# Tuning a nanobody against Imm1

The target is the Streptomyces immunity protein Imm1, or possibly one domain of it: MIESWVLSDATAPMSPGAVVATLRTRIGGGQCETWLTSSSGRSLAIVSNTERAMVMLLDGAGDPGEHAVDPGAEGRSGGFVLANGQSDEYPDEDTVPLAEAFRIVAHIFAAGSPPADAAWAVDRAS

The starting nanobody, numbered sequentially along its chain: QVQLVESGGGLVQAGGSLRLSCAASGYVSSIKTVGWYRQAPGKERELVAGIYWESGVTYYADSVKGRFTISRDNAKNTVYLQMNSLKPEDTAVYYCAALVLRGGLGPYWGQGTQVTVSS

The predicted pose of the binder on its target:
Amino acid sequence: MIESWVLSDATAPMSPGAVVATLRTRIGGGQCETWLTSSSGRSLAIVSNTERAMVMLLDGAGDPGEHAVDPGAEGRSGGFVLANGQSDEYPDEDTVPLAEAFRIVAHIFAAGSPPADAAWAVDRAS
Amino acid sequence: QVQLVESGGGLVQAGGSLRLSCAASGYVSSIKTVGWYRQAPGKERELVAGIYWESGVTYYADSVKGRFTISRDNAKNTVYLQMNSLKPEDTAVYYCAALVLRGGLGPYWGQGTQVTVSS
């Protein structure tokens, strides 16, 4: 599988090994919403606060997508500041800890799909 | 909070044309992508056409390529679906959906507009 990924505001492909470092740097610098686009037309959105991230994968324009879930997590967390300045709150079950988000994103970069053991919801099927 | 209102549906003879509109209101700066879906009686809802808000990159289902065109008017916060060469199998309720980043709540949906194509 030779799908390559770039930040939506960049032109150079990013390796699976570089993506986690890039996300850490962006999050540490307050850029909490990250979009990546692939050579096959897919998009990956990561929106984080300091502890958790919402991770969403889209097949293309108009797609409701798929997202990472944390089954059994209870409550809601805020501090998810989008690029447009909007501050969102998400159910914890629709986010994952940052380490899990990084694991999922790296696997998608390397293999094209989330890890088999990642909890995952396909929103386009519902 | 994004609200979507579809319009432009109706009854048309096969071979005719309609233009659907999807007017967005509320926090429209959060919209990332818009899709037109349709659902015929007894069938599952299907994505017909989509557009990325910022880039304008589009998608079309094979069944409508060359006949339907999705476009946007950012000044009016409106997405259009121009439907040409309509066929009876295009009969369905058409919905627009706006994807924003909502953490598992899915896109915002319009109420739907009926398109009926008579043979």

None of these binders has been made or assayed; all structures and binding effects are predictions.

## Step 1: tryptophan in place of Ile51, valine in place of Tyr52

Problem: How do these CDR2 substitutions compare with the starting design, our baseline?

Solution: The modelled interaction gets much weaker. Binder Tyr52 hydrogen-bonds to target Ser43 and lies against Gly60 and Ala61, while binder Ile51 only grazes the target. Valine cannot make that bond, but without a reliable pose the cause is uncertain.

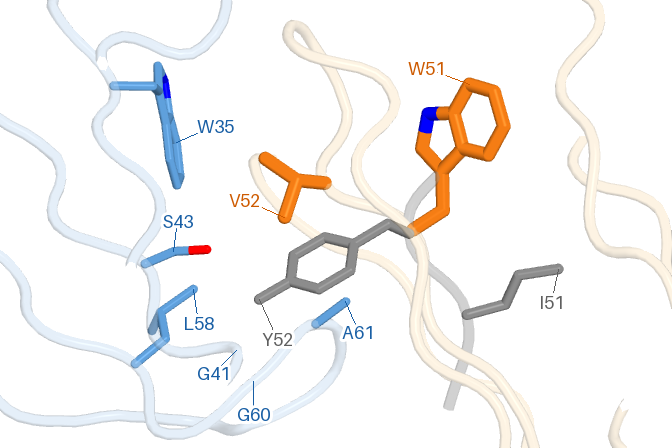
Valine in place of Tyr52 and tryptophan in place of Ile51 near target Ser43 and Ala61, with old side chains gray, new ones orange and target residues blue. These views use one predicted model apiece and draw its polar contacts as dashes; the description keeps to bonds found in a majority of the models.

## Step 2: glutamine in place of Tyr52, isoleucine in place of Tyr59

Problem: What happens when both these CDR2 rings go?

Solution: The variant is predicted to bind worse. It gives up Tyr52's packing ring and Tyr59's faint touch on target Ala61. No dependable pose shows which matters.

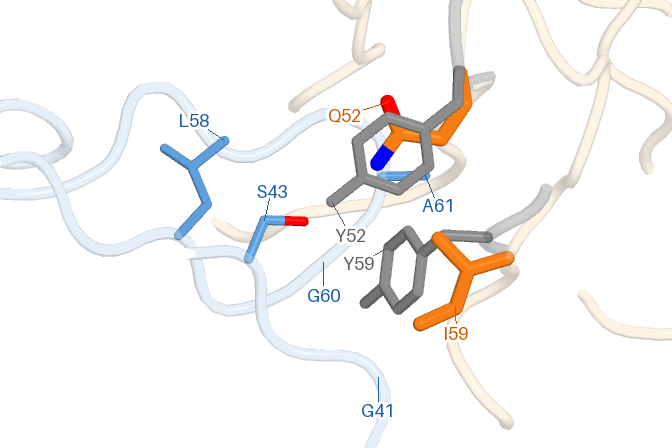
Glutamine in place of Tyr52 and isoleucine in place of Tyr59, near target Ser43 and Ala61.

## Step 3: leucine in place of Gly35, phenylalanine in place of Leu99

Problem: How do larger hydrophobic residues fare in CDR1 and CDR3?

Solution: Expect a far weaker binder, with no trustworthy pose. In the baseline, Gly35 skims target Gly62, and Leu99 rests on target Met56 and Leu58. Added bulk may crowd either spot.

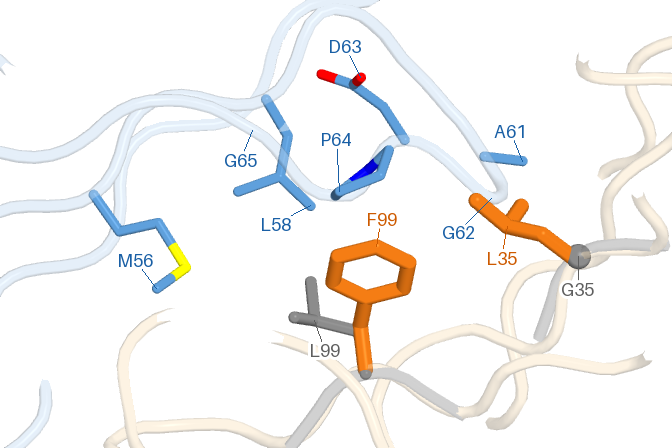
Leucine in place of Gly35 and phenylalanine in place of Leu99, overlaid on the earlier pose near target Met56, Leu58 and Gly62.

## Step 4: valine in place of Gly50, tyrosine in place of Leu101

Problem: What about enlarging these CDR2 and CDR3 residues?

Solution: Predicted binding is much worse. Binder Gly50 brushes target Ala61 and Gly62, and binder Leu101 nestles against target Glu33, Trp35 and Met54. Crowding is plausible, but the variant's placement is unresolved.

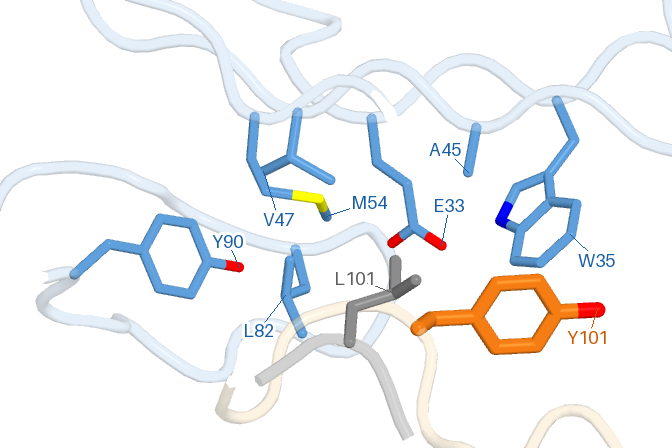
Tyrosine in place of Leu101, overlaid on the earlier pose near target Trp35, Met54 and Tyr90.

## Step 5: tyrosine in place of Pro107

Problem: What does an aromatic residue do late in CDR3?

Solution: The modelled interaction gets much stronger, making this the baseline. Tyrosine keeps proline's contact with target Pro64 and adds a hydrogen bond to the target's Gly62 backbone. Aromatic rings pack well against proline, which may explain the gain. Other contacts rearrange too, with binder Ser30 now bonding to target Gln86.

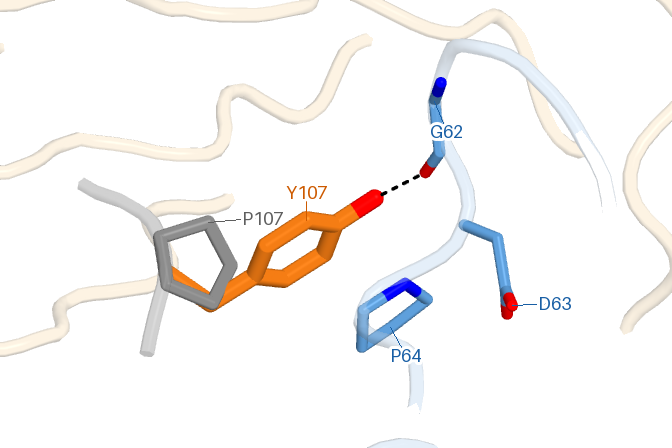
Tyrosine in place of Pro107, beside target Gly62 and Pro64.

## Step 6: methionine in place of Val34, asparagine in place of Glu54

Problem: How does the new baseline respond to these CDR1 and CDR2 substitutions?

Solution: It is predicted to bind far worse and has no reliable pose. Binder Val34 hardly meets target Gly62 and binder Glu54 has no steady partner, so contacts do not explain the loss.

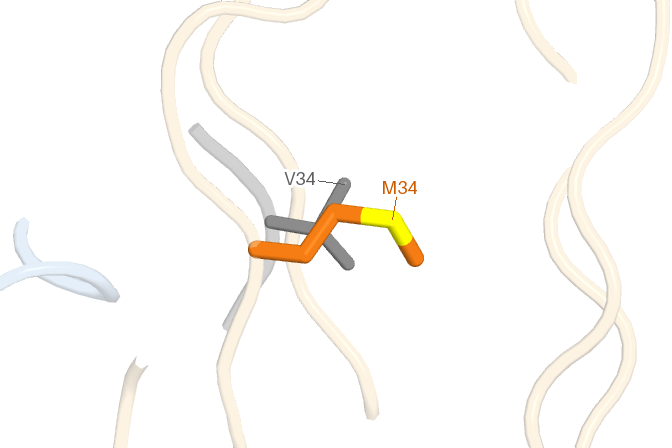
Methionine in place of Val34, with no target residue close enough to draw.

## Step 7: serine in place of Gly35, phenylalanine in place of Tyr59

Problem: What follows from these modest changes in CDR1 and CDR2?

Solution: A much weaker binder is expected, its pose uncertain. Binder Tyr59 lies against target Gly60 and Ala61, and phenylalanine retains its ring. Suspicion therefore falls on Gly35, where even serine may be too large, though neither substitution is isolated.

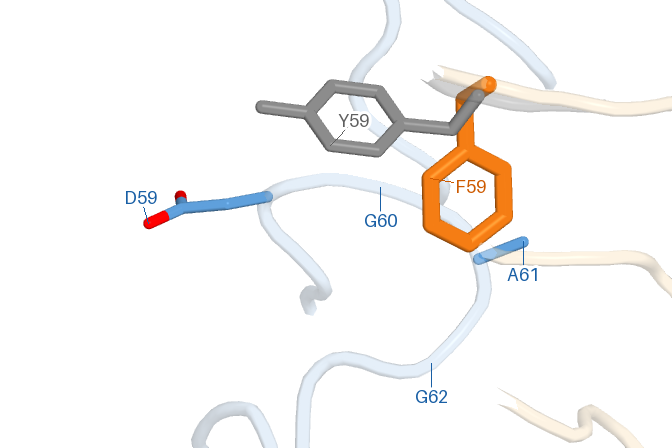
Phenylalanine in place of Tyr59, overlaid on the earlier pose near target Gly60 and Ala61.

## Step 8: alanine in place of Ser30, phenylalanine in place of Tyr107

Problem: What comes of removing hydroxyls from CDR1 and CDR3?

Solution: The design is predicted to bind better and becomes the baseline. Ala30 gives up the hydrogen bond to target Gln86, and Phe107 the one to target Gly62, while still covering Pro64. Both bonds appear dispensable, although the contacts leave the gain unexplained.

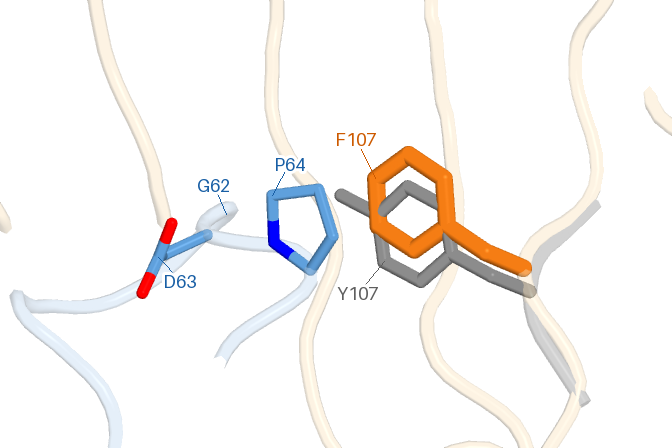
Phenylalanine in place of Tyr107, beside target Gly62 and Pro64.

## Step 9: aspartate in place of Ile51, asparagine in place of Leu101

Problem: How do polar residues fare at these CDR2 and CDR3 positions?

Solution: The modelled interaction weakens sharply, and the nanobody sits differently. Leu101's packing against target Met54 and Tyr90 disappears, as does Ile51's slight touch on target Ala61. Neither replacement finds a steady partner; asparagine probably suits that hydrophobic patch poorly.

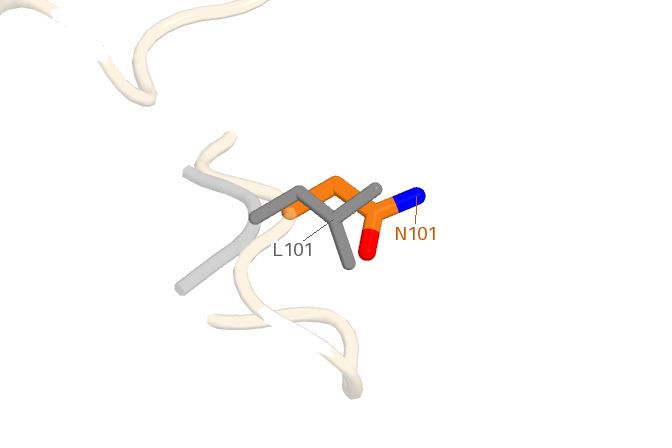
Asparagine in place of Leu101, with the old binder overlaid on the new pose and no target residue close enough to draw.

## Step 10: methionine in place of Tyr52, asparagine in place of Gly103

Problem: What does this pairing of CDR2 and CDR3 substitutions do?

Solution: It is expected to be a stronger binder, and both substitutions join the baseline. Met52 trades tyrosine's hydrogen bonds to target Ser43 and Ala61 for hydrophobic contact with Trp35 and Leu58, while still touching Ala61. Asn103 keeps glycine's backbone bonds to target Arg76 and Asp88, leans on Asp88 and bonds to the Glu89 backbone. Either could contribute.

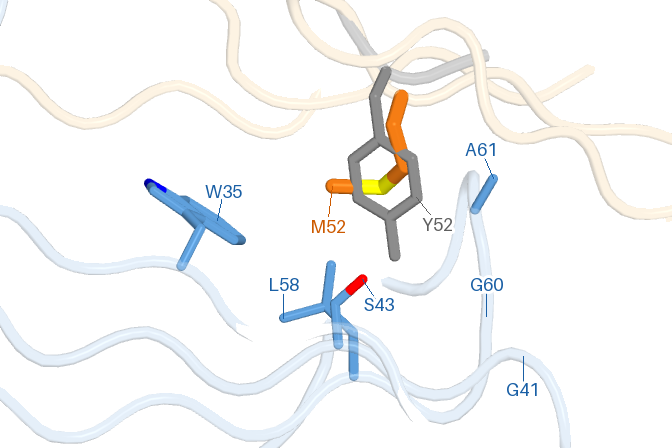
Methionine in place of Tyr52, near target Trp35, Leu58 and Ala61.

## Step 11: leucine in place of Ala30, tyrosine in place of Met52

Problem: What if CDR2 regains its tyrosine alongside a larger CDR1 residue?

Solution: Predicted binding gets far worse. Tyr52 recovers its bonds to target Ser43 and Ala61 but misses Leu58. Binder Leu30, like alanine, scarcely reaches target Gln86. This suggests that methionine's flexible, nonpolar chain fits better, though Leu30 may share the blame.

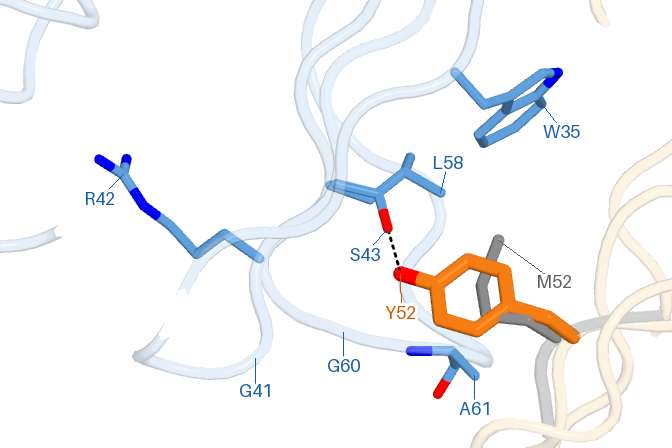
Tyrosine in place of Met52, near target Trp35, Ser43, Leu58 and Ala61.

## Step 12: tyrosine in place of Leu101, leucine in place of Phe107

Problem: What if the aromatic ring moves within CDR3?

Solution: The modelled interaction becomes much weaker. Tyr101 reaches target Trp35, Val47 and Met56 but loses leucine's contact with Tyr90. Leu107 still meets target Pro64, perhaps less effectively than a flat ring. Touching more residues need not mean fitting better.

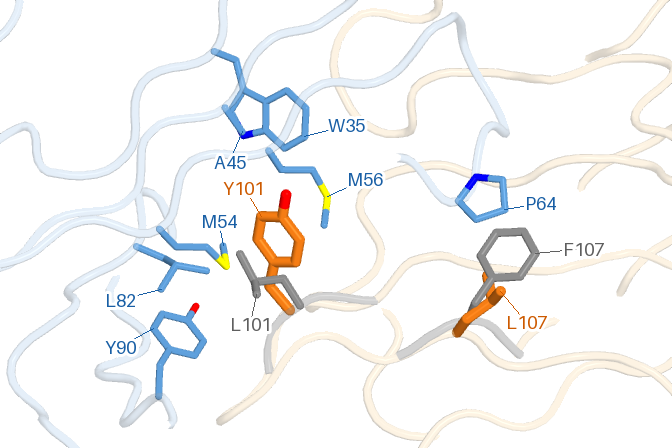
Tyrosine in place of Leu101 and leucine in place of Phe107, near target Met54, Tyr90 and Pro64.

## Step 13: serine in place of Gly35, glutamate in place of Tyr59

Problem: How does the CDR1 serine fare with an acidic CDR2 partner?

Solution: This is expected to be a far weaker binder. Glu59 replaces tyrosine's packing on target Ala61 with hydrogen bonds to the Ala61 and Gly62 backbone, and Ser35 only skims that loop. Binder Thr33 loses target Gly62, and binder Met52 loses Leu58, suggesting a disturbed fit.

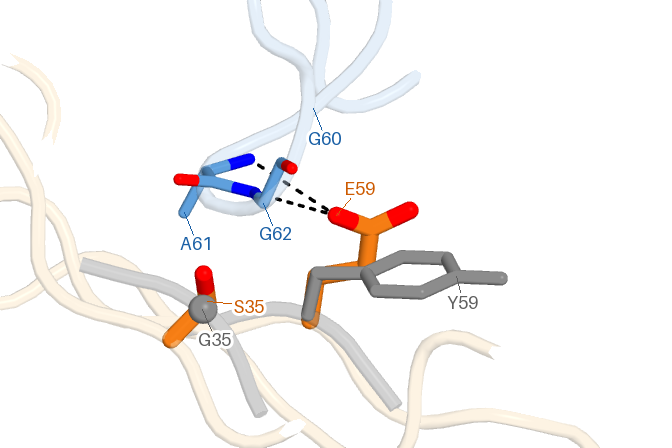
Serine in place of Gly35 and glutamate in place of Tyr59, beside target Gly60, Ala61 and Gly62.

## Step 14: tyrosine in place of Gly50, lysine in place of Leu99

Problem: What do a CDR2 ring and a CDR3 charge bring?

Solution: The variant is predicted to bind much worse. Tyr50 bonds to target Gly41 and Ser43, but the pose shifts, and binder Thr33 and Leu47 leave target Gly62. The ring may force that movement. Lys99 still touches target Leu58, an unlikely home for a charge.

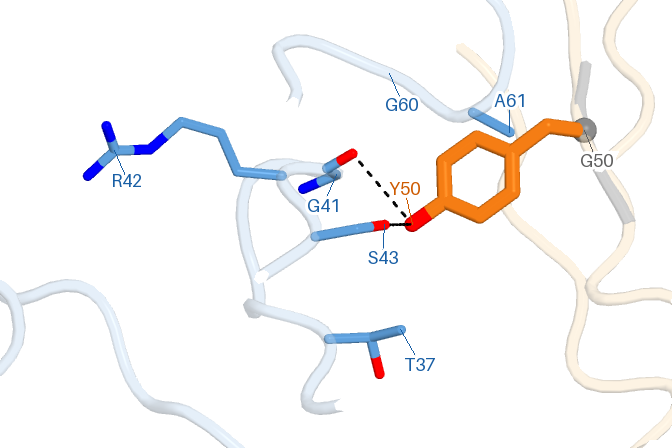
Tyrosine in place of Gly50 near target Gly41 and Ser43, with the old binder overlaid on the new pose.

## Step 15: aspartate in place of Leu101, histidine in place of Arg102

Problem: How do these neighboring CDR3 substitutions compare with the baseline?

Solution: The modelled interaction gets far weaker, with no credible pose. Binder Leu101 sits against target Met54, Leu82 and Tyr90, where burying a carboxylate would probably be costly. Binder Arg102 only brushes target Gln86 and Asp88.

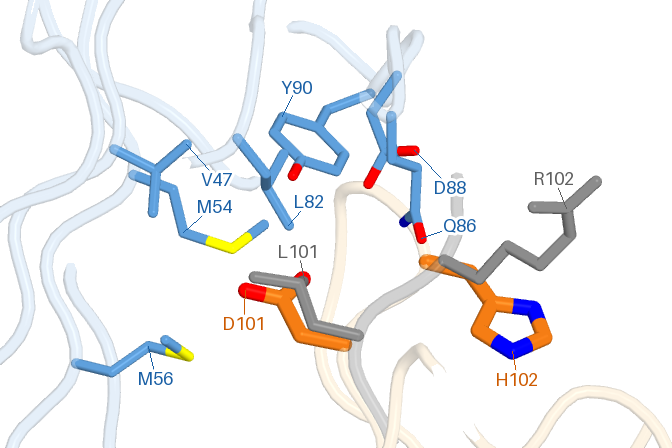
Aspartate in place of Leu101 and histidine in place of Arg102, overlaid on the earlier pose near target Met54, Leu82 and Tyr90.

## The resulting design

The best design comes from step 10 and carries Ala30, Met52, Asn103 and Phe107. It has a confidently modelled interface and is predicted to bind far better than the start.

Its sequence: QVQLVESGGGLVQAGGSLRLSCAASGYVSAIKTVGWYRQAPGKERELVAGIMWESGVTYYADSVKGRFTISRDNAKNTVYLQMNSLKPEDTAVYYCAALVLRNGLGFYWGQGTQVTVSS

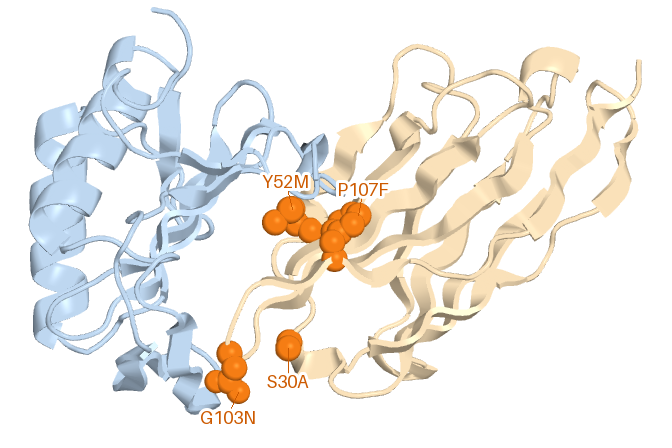
The final complex, with the target pale blue, the binder pale orange and side chains that differ from the start as orange spheres.

## What Imm1 wants from a binder

The predictions favor nonpolar side chains against the target's strands: binder Met52 on Trp35 and Leu58, Leu99 on Leu58, Leu101 on Met54, Leu82 and Tyr90, and Leu105 on Met54, Met56 and His67. They also favor an aromatic ring at binder position 107 over target Pro64, with no hydroxyl needed.

Polar contacts complete the modelled interface. Binder Lys32 forms a salt bridge with target Glu33, binder Thr33 and Tyr37 bond to the target's Gly62 backbone, and binder Asn103 engages target Arg76, Asp88 and Glu89.

The predictions argue against side chains at binder Gly35 and Gly50, which face the target's Ala61–Gly62 loop, against polar or aromatic replacements for Leu99 and Leu101, and against trading packing for hydrogen bonds. These warnings all come from paired substitutions, so each remains an inference.